Designing a minibinder against a bacterial type II toxin-antitoxin system PemK/MazF family toxin

Target: MLRKTKRKIVLAPFPFDDLSSDKIRPALRLTRIIGTHRQTVLAYITSKVPPSPLTSDLILDSSHPDFALTGLKITSTLRIHLLYTIANDHILRELGELPPAFDAEVDERLRSLFELAS

Starting binder: MTRKEELKELFKKLAEYYVEARKAKTQEEKVEAYKKANEFVEDNNLDEIGYPGDGGLSEEEIREIIADVYKEVYKKAFQ

Predicted complex (target, then binder):
């Protein structure tokens, strides 16, 4: 197995720009638990489908046969450019996992975002 | 009508907007379908169902609704 970290979909607080309140939102966990502060990197998931999605957006379509694996309720958008780090113990629970069919699309968007070689 | 039946009808209507978007032949039609879907989610608070603080249906009931929507809307629409 080439990748050991399974990409889970979790409920976690998201630090909005205005910081008026921490809202609990779904997110994709991208990394293992890192370091003595036990941190992990998440990518934000919105319940909205942007009418003009960015190239770093990935629509998690509820009509996909494996959508149920996500634990999401409705079509959602993974916003791969909205990355944030939290202590792992701030994650409230796991909802599900990224369906394997989406693994390559996430990889490609991360690679493109960071301008890394194929 | 029960809360479960009401919620199922709402999710079916939402799914119809997503079908409209997926079948759209122009970008303008696709944008409009997603706008309708987003407004419908907001108007009916569908993005918070089944998360902490919801107070509504169980996870099993929500999974059943989602499965029914798939069969009754998506499978029919996309053969």
């Amino acid at each position: 197995m080439l990748r050991k970290t399974k990409r889970k979909i979790v409920l976690a607080p998201f630090p909005f720009d205005d910081l008026s309140s921490d809202k609990i939102r779904p997110a994709l966990r991208l990394t293992r638990i890192i370091g003595t502060h036990r941190q992990t990197v998440l990518a934000y998931i919105t319940s909205k489908v942007p009418p003009s999605p960015l190239t770093s957006d990935l629509i998690l379509d509820s009509s996909h046969p494996d959508f149920a694996l996500t634990g999401l309720k409705i079509t959602s958008t993974l916003r791969i450019h909205l990355l944030y780090t939290i202590a792992n113990d701030h994650i409230l629970r796991e909802l599900g996992e990224l369906p394997p069919a989406f693994d390559a699309e996430v990889d490609e968007r991360l690679r493109s975002l960071f301008e890394l070689a194929s | 009508m029960t809360r479960k039946e009401e919620l199922k009808e709402l999710f079916k209507k939402l799914a119809e907007y997503y079908v409209e978007a997926r079948k759209a032949k122009t970008q303008e039609e696709k944008v409009e379908a997603y706008k309708k879907a987003n407004e419908f989610v907001e108007d009916n608070n569908l993005d918070e169902i089944g998360y902490p603080g919801d107070g509504g249906l169980s996870e099993e009931e929500i999974r059943e609704i989602i499965a029914d929507v798939y069969k009754e809307v998506y499978k029919k629409a996309f053969q």

All structures and changes in binding described here come from computation, not measurement.

1. Val41→Ile + Arg63→Phe + Glu64→Lys. In the starting binder, Val41 rests against target Ile74, while Arg63 and Glu64 make no lasting contact. The variant is predicted to bind the target far better and becomes the current lead. Ile41 keeps its partner, Lys64 stays unengaged, and Phe63 lies against target Ala68, Gly71 and Lys73. Binder Tyr18 and Tyr70 also gain hydrogen bonds to the target backbone. Added nonpolar burial may explain the gain, though no substitution can be credited separately.

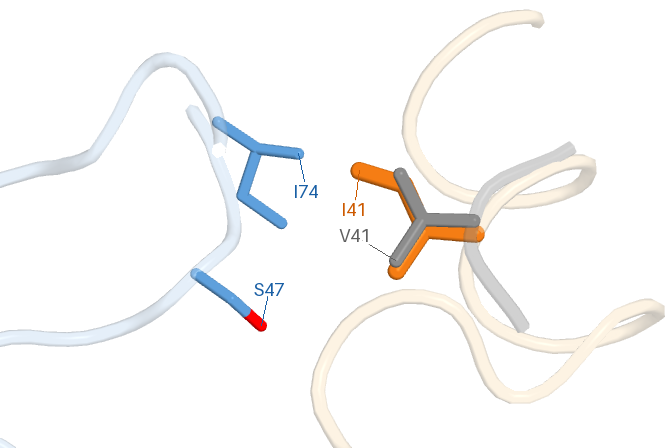
Val41→Ile beside target Ser47 and Ile74, with the old side chain gray, the new one orange and target residues blue. Each close-up shows one of several predicted models, with close polar atoms joined by dashes; the text counts only contacts that most of the models share.

2. Tyr18→Gln + Asn38→Phe + Tyr51→Ser. Binder Tyr18 hydrogen-bonds to the backbone of target Thr75, Asn38 to that of Val49, and Tyr51 to that of Gly71 while touching Leu11, Lys73 and Leu95. Together the substitutions sharply reduce predicted affinity. The binder cannot be placed reliably, perhaps because several separate anchors change at once.

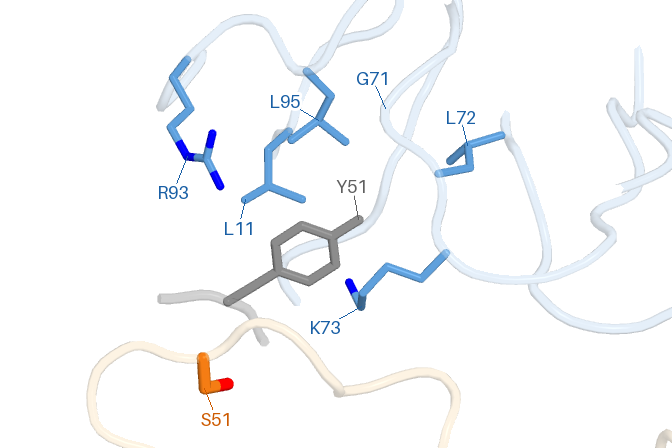
Tyr51→Ser, overlaid on the earlier pose, near target Leu11, Gly71, Lys73 and Leu95.

3. Tyr18→Thr + Asn38→Tyr + Phe63→Met. The original residues meet target Thr75, Lys48 and Val49, and the Ala68 to Lys73 stretch, respectively. These changes within the binding region are predicted to disfavor binding. Thr18 only grazes the target, Tyr38 touches Ser47 and Lys48 without the backbone hydrogen bond, and Met63 loses Ala68. Reduced aromatic coverage at binder positions 18 and 63 is a plausible cause.

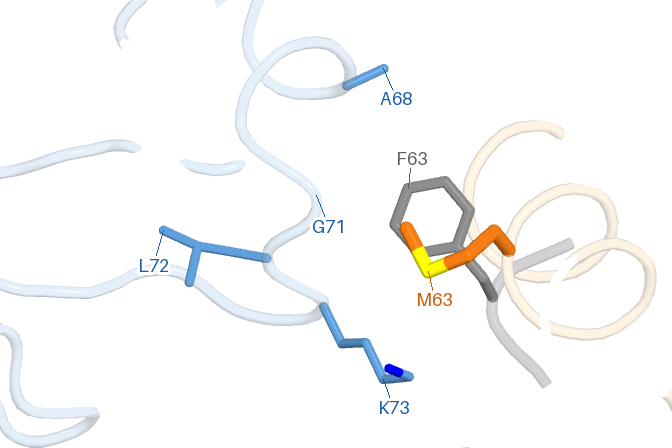
Phe63→Met beside target Ala68, Gly71, Leu72 and Lys73.

4. Tyr18→Ser + Tyr51→Glu + Tyr74→Asn. These binder tyrosines contact target Thr75, the Leu11 and Leu95 patch, and Ser62 and Ser63, respectively. The variant probably binds much worse, according to the prediction. Ser18 hydrogen-bonds to target Ser62 and Thr75, Asn74 bonds to the Ser62 backbone, and Glu51 disengages. Small polar groups apparently cannot make up for the surface the rings buried.

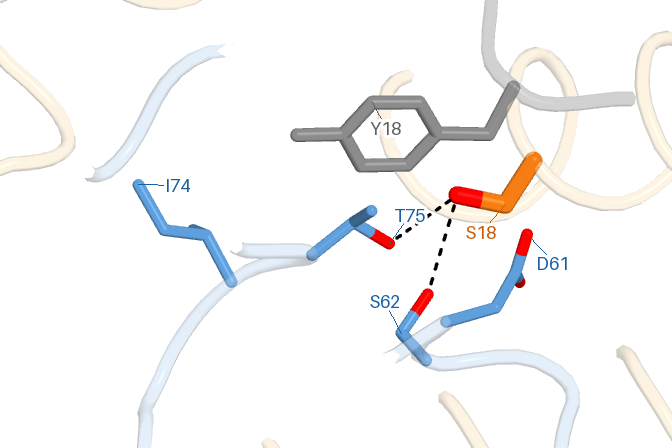
Tyr18→Ser near target Asp61, Ser62, Ile74 and Thr75.

5. Val31→Ala + Tyr34→Leu + Tyr51→Ile. On the binder's second helix, Val31 touches target Pro51 and Tyr34 touches Val49; loop residue Tyr51 reaches Leu11 and Leu95. The substitutions reduce computed affinity. Ala31 and Leu34 keep their partners, but Ile51 merely brushes target Lys73, and binder Tyr18 loses its backbone hydrogen bond. Smaller side chains may loosen the fit even when they are hydrophobic.

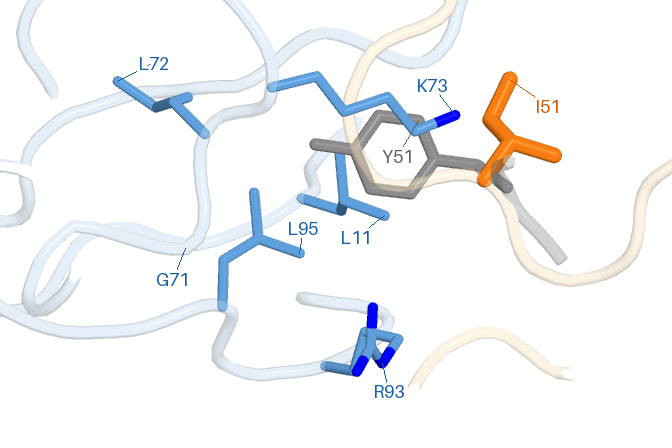
Tyr51→Ile near target Leu11, Gly71, Lys73 and Leu95.

6. Asn38→Ser + Glu59→Pro + Phe63→Arg. Binder Asn38 meets target Lys48 and Val49, Glu59 forms a salt bridge with Arg93, and Phe63 covers Gly71 and Lys73. The combination is expected to disfavor binding strongly, and no dependable complex emerges. Proline removes the charge pair and may disturb the binder's third helix, while arginine would bring positive charge close to target Lys73.

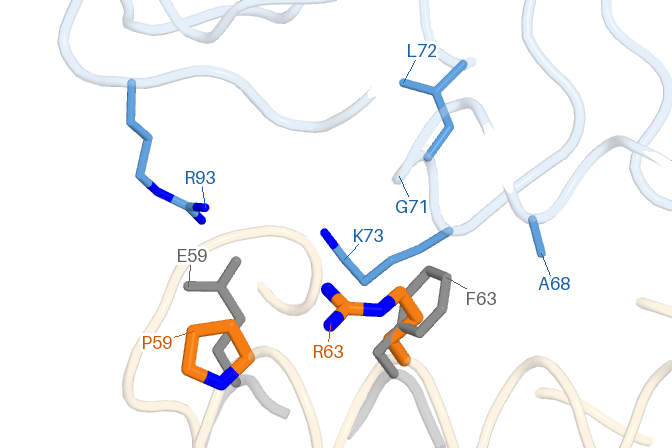
Phe63→Arg + Glu59→Pro, overlaid on the earlier pose, near target Gly71, Lys73 and Arg93.

7. Tyr34→Arg. The binder's ring sits against target Val49. This variant is predicted to bind far worse, and its position on the target becomes uncertain. Here a single substitution is responsible. Valine offers a charged group no compensation for lost water, so the site probably needs a nonpolar face.

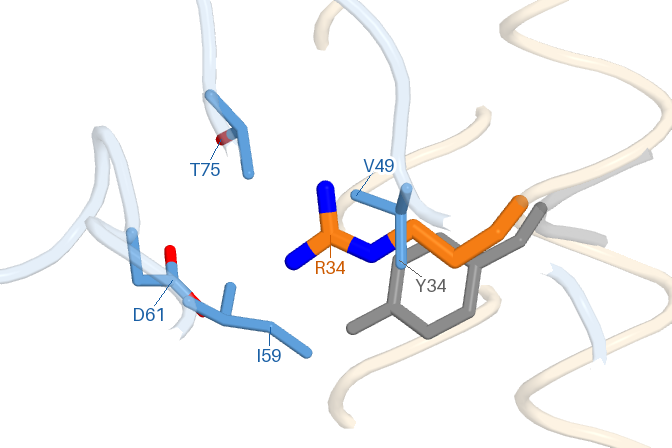
Tyr34→Arg, overlaid on the earlier pose, near target Val49, Ile59, Asp61 and Thr75.

8. Asn38→Gln. Binder Asn38 touches target Lys48 and hydrogen-bonds to the Val49 backbone. The substitution enhances predicted affinity, and this mutant becomes the current lead. Gln38 retains Lys48 but gives up the hydrogen bond, and binder Lys35 leaves target Pro51. The contacts do not explain the gain; glutamine's greater preference for helices may contribute.

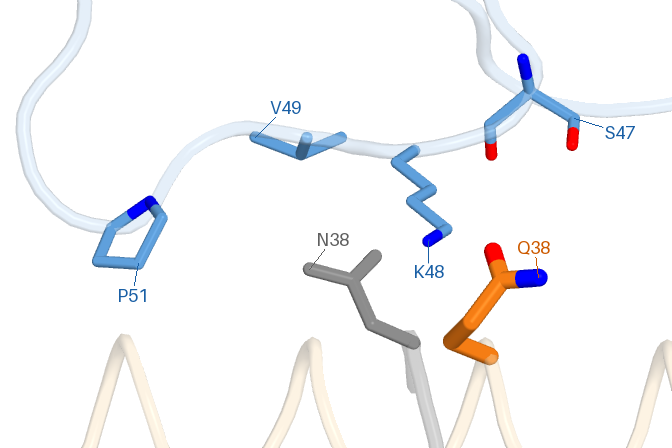
Asn38→Gln beside target Ser47, Lys48, Val49 and Pro51.

9. Ile66→Phe. Ile66, on the binder's third helix, lies against target Lys73. Phenylalanine here strongly disfavors binding in the model. Yet Phe66 reaches target Leu72 as well as Lys73, and binder Ile62 gains contact with Lys73. The ring may crowd the site: more contact need not mean a better fit.

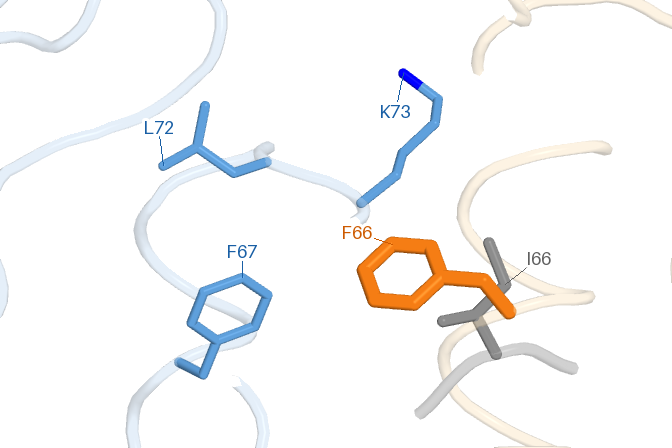
Ile66→Phe beside target Phe67, Leu72 and Lys73.

10. Tyr18→Ala + Gln27→Asn + Tyr70→Met. These binder residues hydrogen-bond to the target backbone at Thr75, Pro51 and Lys73, respectively, and Tyr70 also touches Ser62. The variant is expected to bind much worse, with no trustworthy placement. Alanine and methionine cannot replace the tyrosine hydroxyls, and asparagine may be too short to stand in for glutamine.

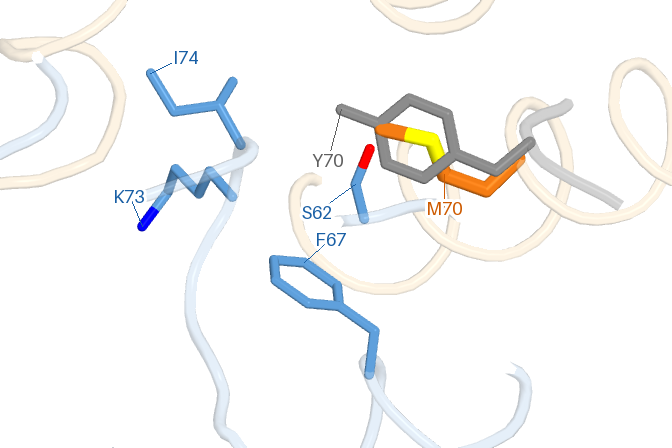
Tyr70→Met near target Ser62, Phe67, Lys73 and Ile74.

11. Gln27→Phe + Ile41→Leu + Asp47→Trp. Binder Gln27 bonds to the backbone of target Pro51, and Ile41 touches Ile74. Binder Asp47 pairs with target Arg25, hydrogen-bonds to Ser47 and also touches Ile74. The substitutions lower predicted affinity. Phe27 rests on Pro51 and Ser52, and Leu41 keeps Ile74, but Trp47 only skims Arg25 and Ile74. Losing the aspartate's polar interactions is a likely cost.

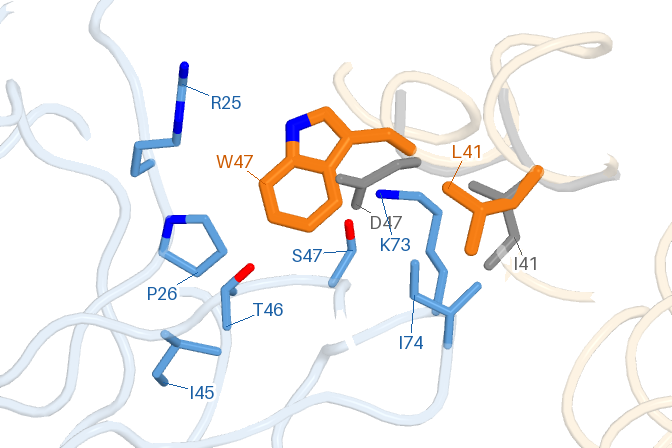
Asp47→Trp + Ile41→Leu near target Arg25, Ser47 and Ile74.

12. Arg22→Glu + Tyr70→Val + Tyr74→Asn. Binder Arg22 hydrogen-bonds to target Ser63, Tyr70 to the Lys73 backbone, and Tyr74 to Ser62. These interface changes are predicted to disfavor binding heavily, leaving the complex poorly defined. All affect the grip on the target's Ser62 and Ser63 loop, and Glu22 may also be repelled by nearby target Asp61.

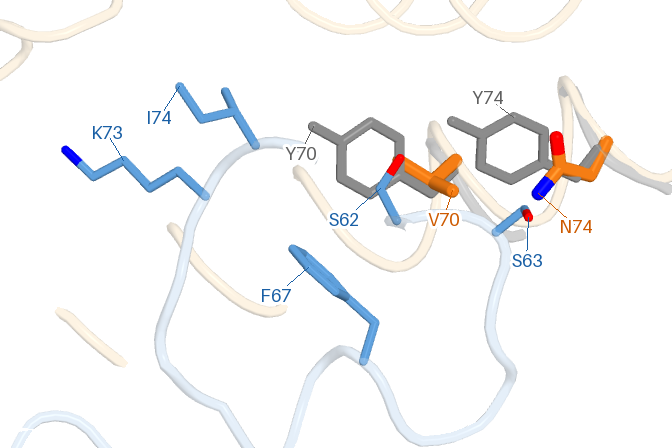
Tyr70→Val + Tyr74→Asn, overlaid on the earlier pose, near target Ser62, Ser63 and Lys73.

13. Leu14→Phe + Gln27→Asp + Tyr51→Arg. In the current lead, Leu14 touches target Ile74, Gln27 bonds to the Pro51 backbone, and Tyr51 hydrogen-bonds to Lys73. The variant is predicted to bind far worse, and no convincing arrangement is found. Crowding at target Ile74, loss of the glutamine donor and repulsion from Lys73 are all possible causes.

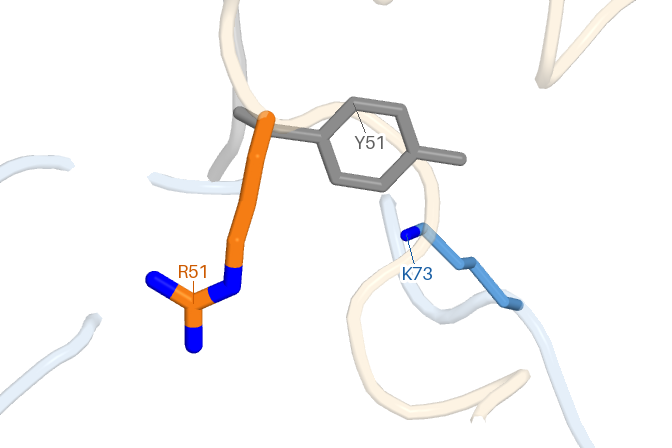
Tyr51→Arg, overlaid on the earlier pose, near target Lys73.

14. Ile41→Asp. Binder Ile41 makes a hydrophobic contact with target Ile74. The substitution greatly reduces computed affinity, and the binder has no reliable position. Valine, isoleucine and leucine all maintain this contact, whereas aspartate would press a charge against hydrocarbon. That mismatch probably accounts for the loss.

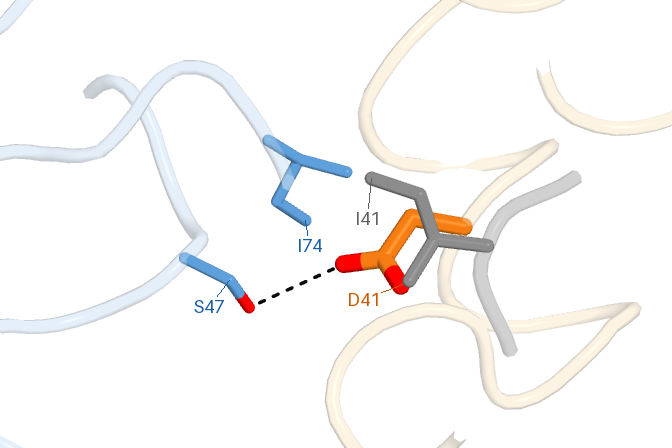
Ile41→Asp near target Ser47 and Ile74.

15. Phe11→Gly + Val31→Thr + Glu42→Trp. Binder Phe11 leans on target Lys73, Val31 on Pro51, and Glu42 just reaches Lys48. Together these changes strongly disfavor modelled binding, and the docking is uncertain. Glycine is a natural suspect, since it removes a large side chain and tends to destabilize helices, but its effect is not isolated.

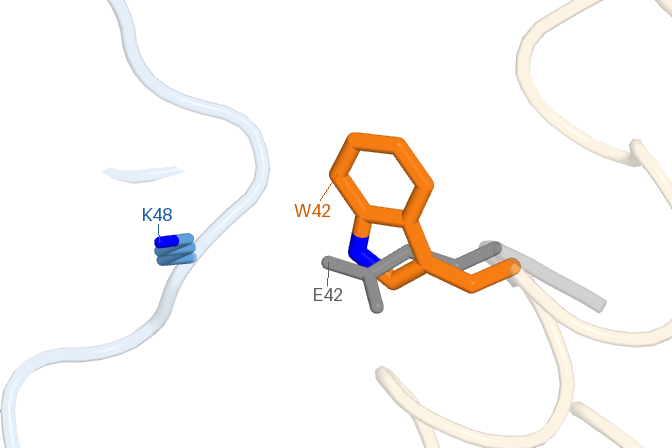
Glu42→Trp, overlaid on the earlier pose, near target Lys48.

16. Tyr34→Lys. Binder Tyr34 still covers target Val49. The variant is expected to bind far worse and cannot be positioned with confidence. Lysine thus behaves like arginine, supporting the inference that a flexible, positively charged chain cannot replace the ring on this nonpolar spot.

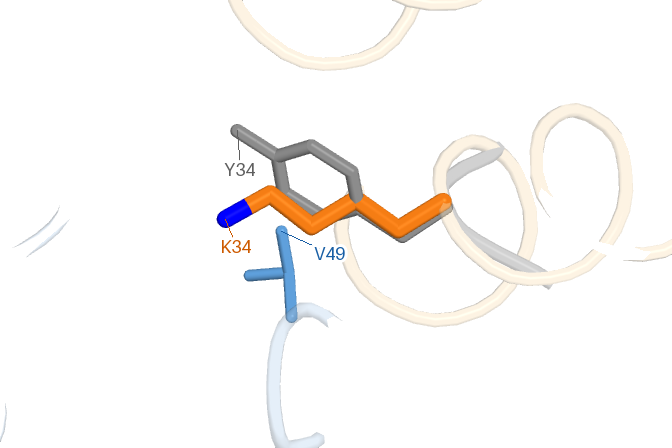
Tyr34→Lys, overlaid on the earlier pose, near target Val49.

17. Phe40→Leu + Tyr51→His + Gln79→Lys. Of these binder residues, only Tyr51 steadily engages the target, through a hydrogen bond to Lys73. The substitutions enhance predicted affinity, making this the current lead. None of the new side chains holds a contact, but binder Gln27 now bonds to target Ser52, and Lys30 and Tyr34 settle against Pro51. The benefit may be indirect, through the seating of the second helix. Tyr51 is evidently dispensable here, which cautions against blaming it alone for earlier losses.

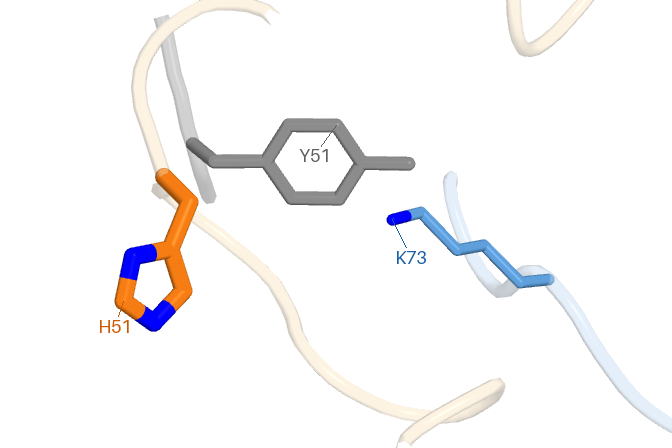
Tyr51→His near target Lys73.

18. Phe11→Ile + Glu59→Asp + Tyr74→Leu. Binder Phe11 touches target Lys73, Glu59 pairs with Arg93, and Tyr74 lies over Ser62 and Ser63, hydrogen-bonding to the former. These changes are predicted to disfavor binding severely, and no credible complex results. Although they look conservative, they shorten side chains and remove a hydroxyl, suggesting that reach matters alongside chemical class.

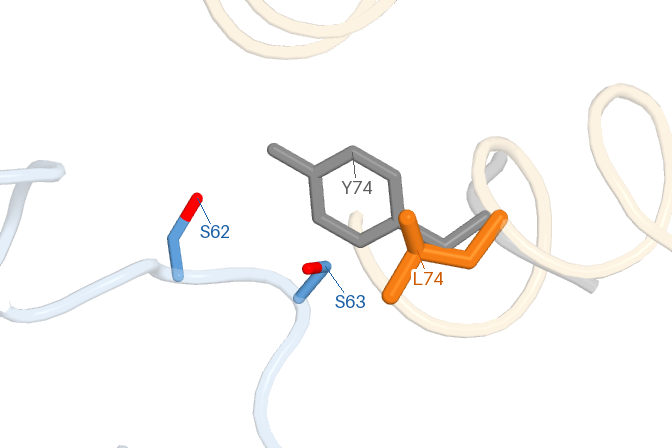
Tyr74→Leu, overlaid on the earlier pose, near target Ser62 and Ser63.

19. Leu14→Ile + Tyr18→Ser + Gln38→Leu. These binder residues rest against target Ile74, Thr75 and Lys48, respectively. The variant is predicted to bind much worse, with an unresolved placement. Every mutant replacing Tyr18 has lost ground, hinting that its ring matters, although it has never been changed alone.

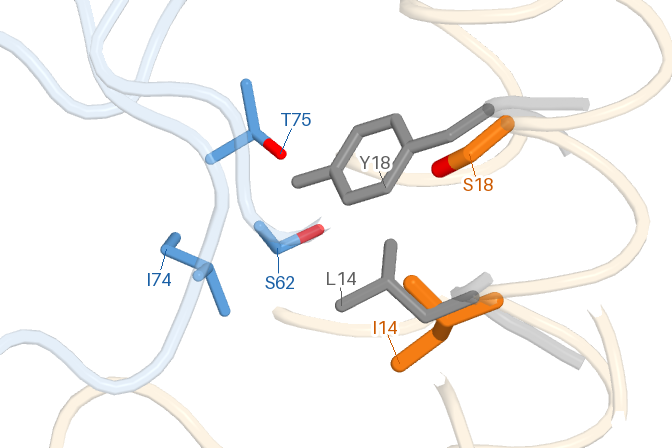
Tyr18→Ser + Leu14→Ile, overlaid on the earlier pose, near target Ser62, Ile74 and Thr75.

The best design overall is mutant 17, which is predicted to bind far better than the starting binder and has a confidently modelled interface. It carries Asn38→Gln + Phe40→Leu + Val41→Ile + Tyr51→His + Arg63→Phe + Glu64→Lys + Gln79→Lys.

Final binder: MTRKEELKELFKKLAEYYVEARKAKTQEEKVEAYKKAQELIEDNNLDEIGHPGDGGLSEEEIFKIIADVYKEVYKKAFK

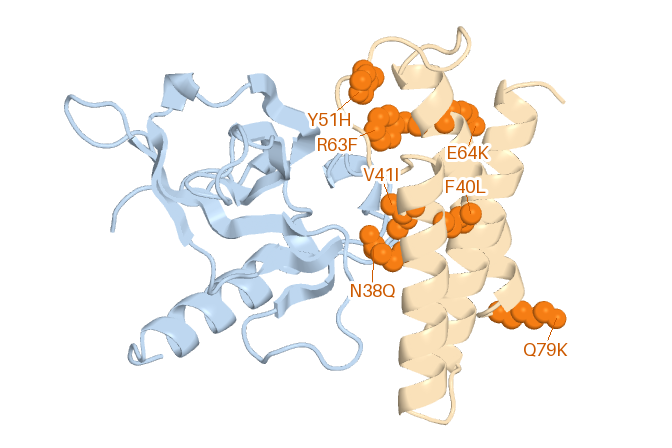
The final complex, with the target pale blue, the binder pale orange and side chains that differ from the start as orange spheres.

The predictions favor a binder that surrounds the target's Lys73 to Thr75 loop with well-fitted nonpolar and aromatic side chains: Leu14 and Ile41 on Ile74, Phe11, Phe63 and Ile66 on Lys73, and Tyr18 on Thr75. Along the binder's second helix, they favor Tyr34 over target Val49 and Pro51, Val31 beside Pro51, and glutamine rather than asparagine at position 38, facing Lys48.

Polar contacts complete the modelled interface. Binder Tyr70 bonds to the backbone of target Lys73, Tyr74 to Ser62, Gln27 to Ser52 and Asp47 to Ser47, while Arg22 pairs with target Asp61 and Glu59 with Arg93. Support for these comes only from combined substitutions.

The clearest things to avoid, each tested alone, are positive charge at binder position 34, aspartate at 41 and a bulky ring at 66. More tentatively, the predictions favor keeping the tyrosines at 18, 70 and 74 over replacing them with smaller side chains.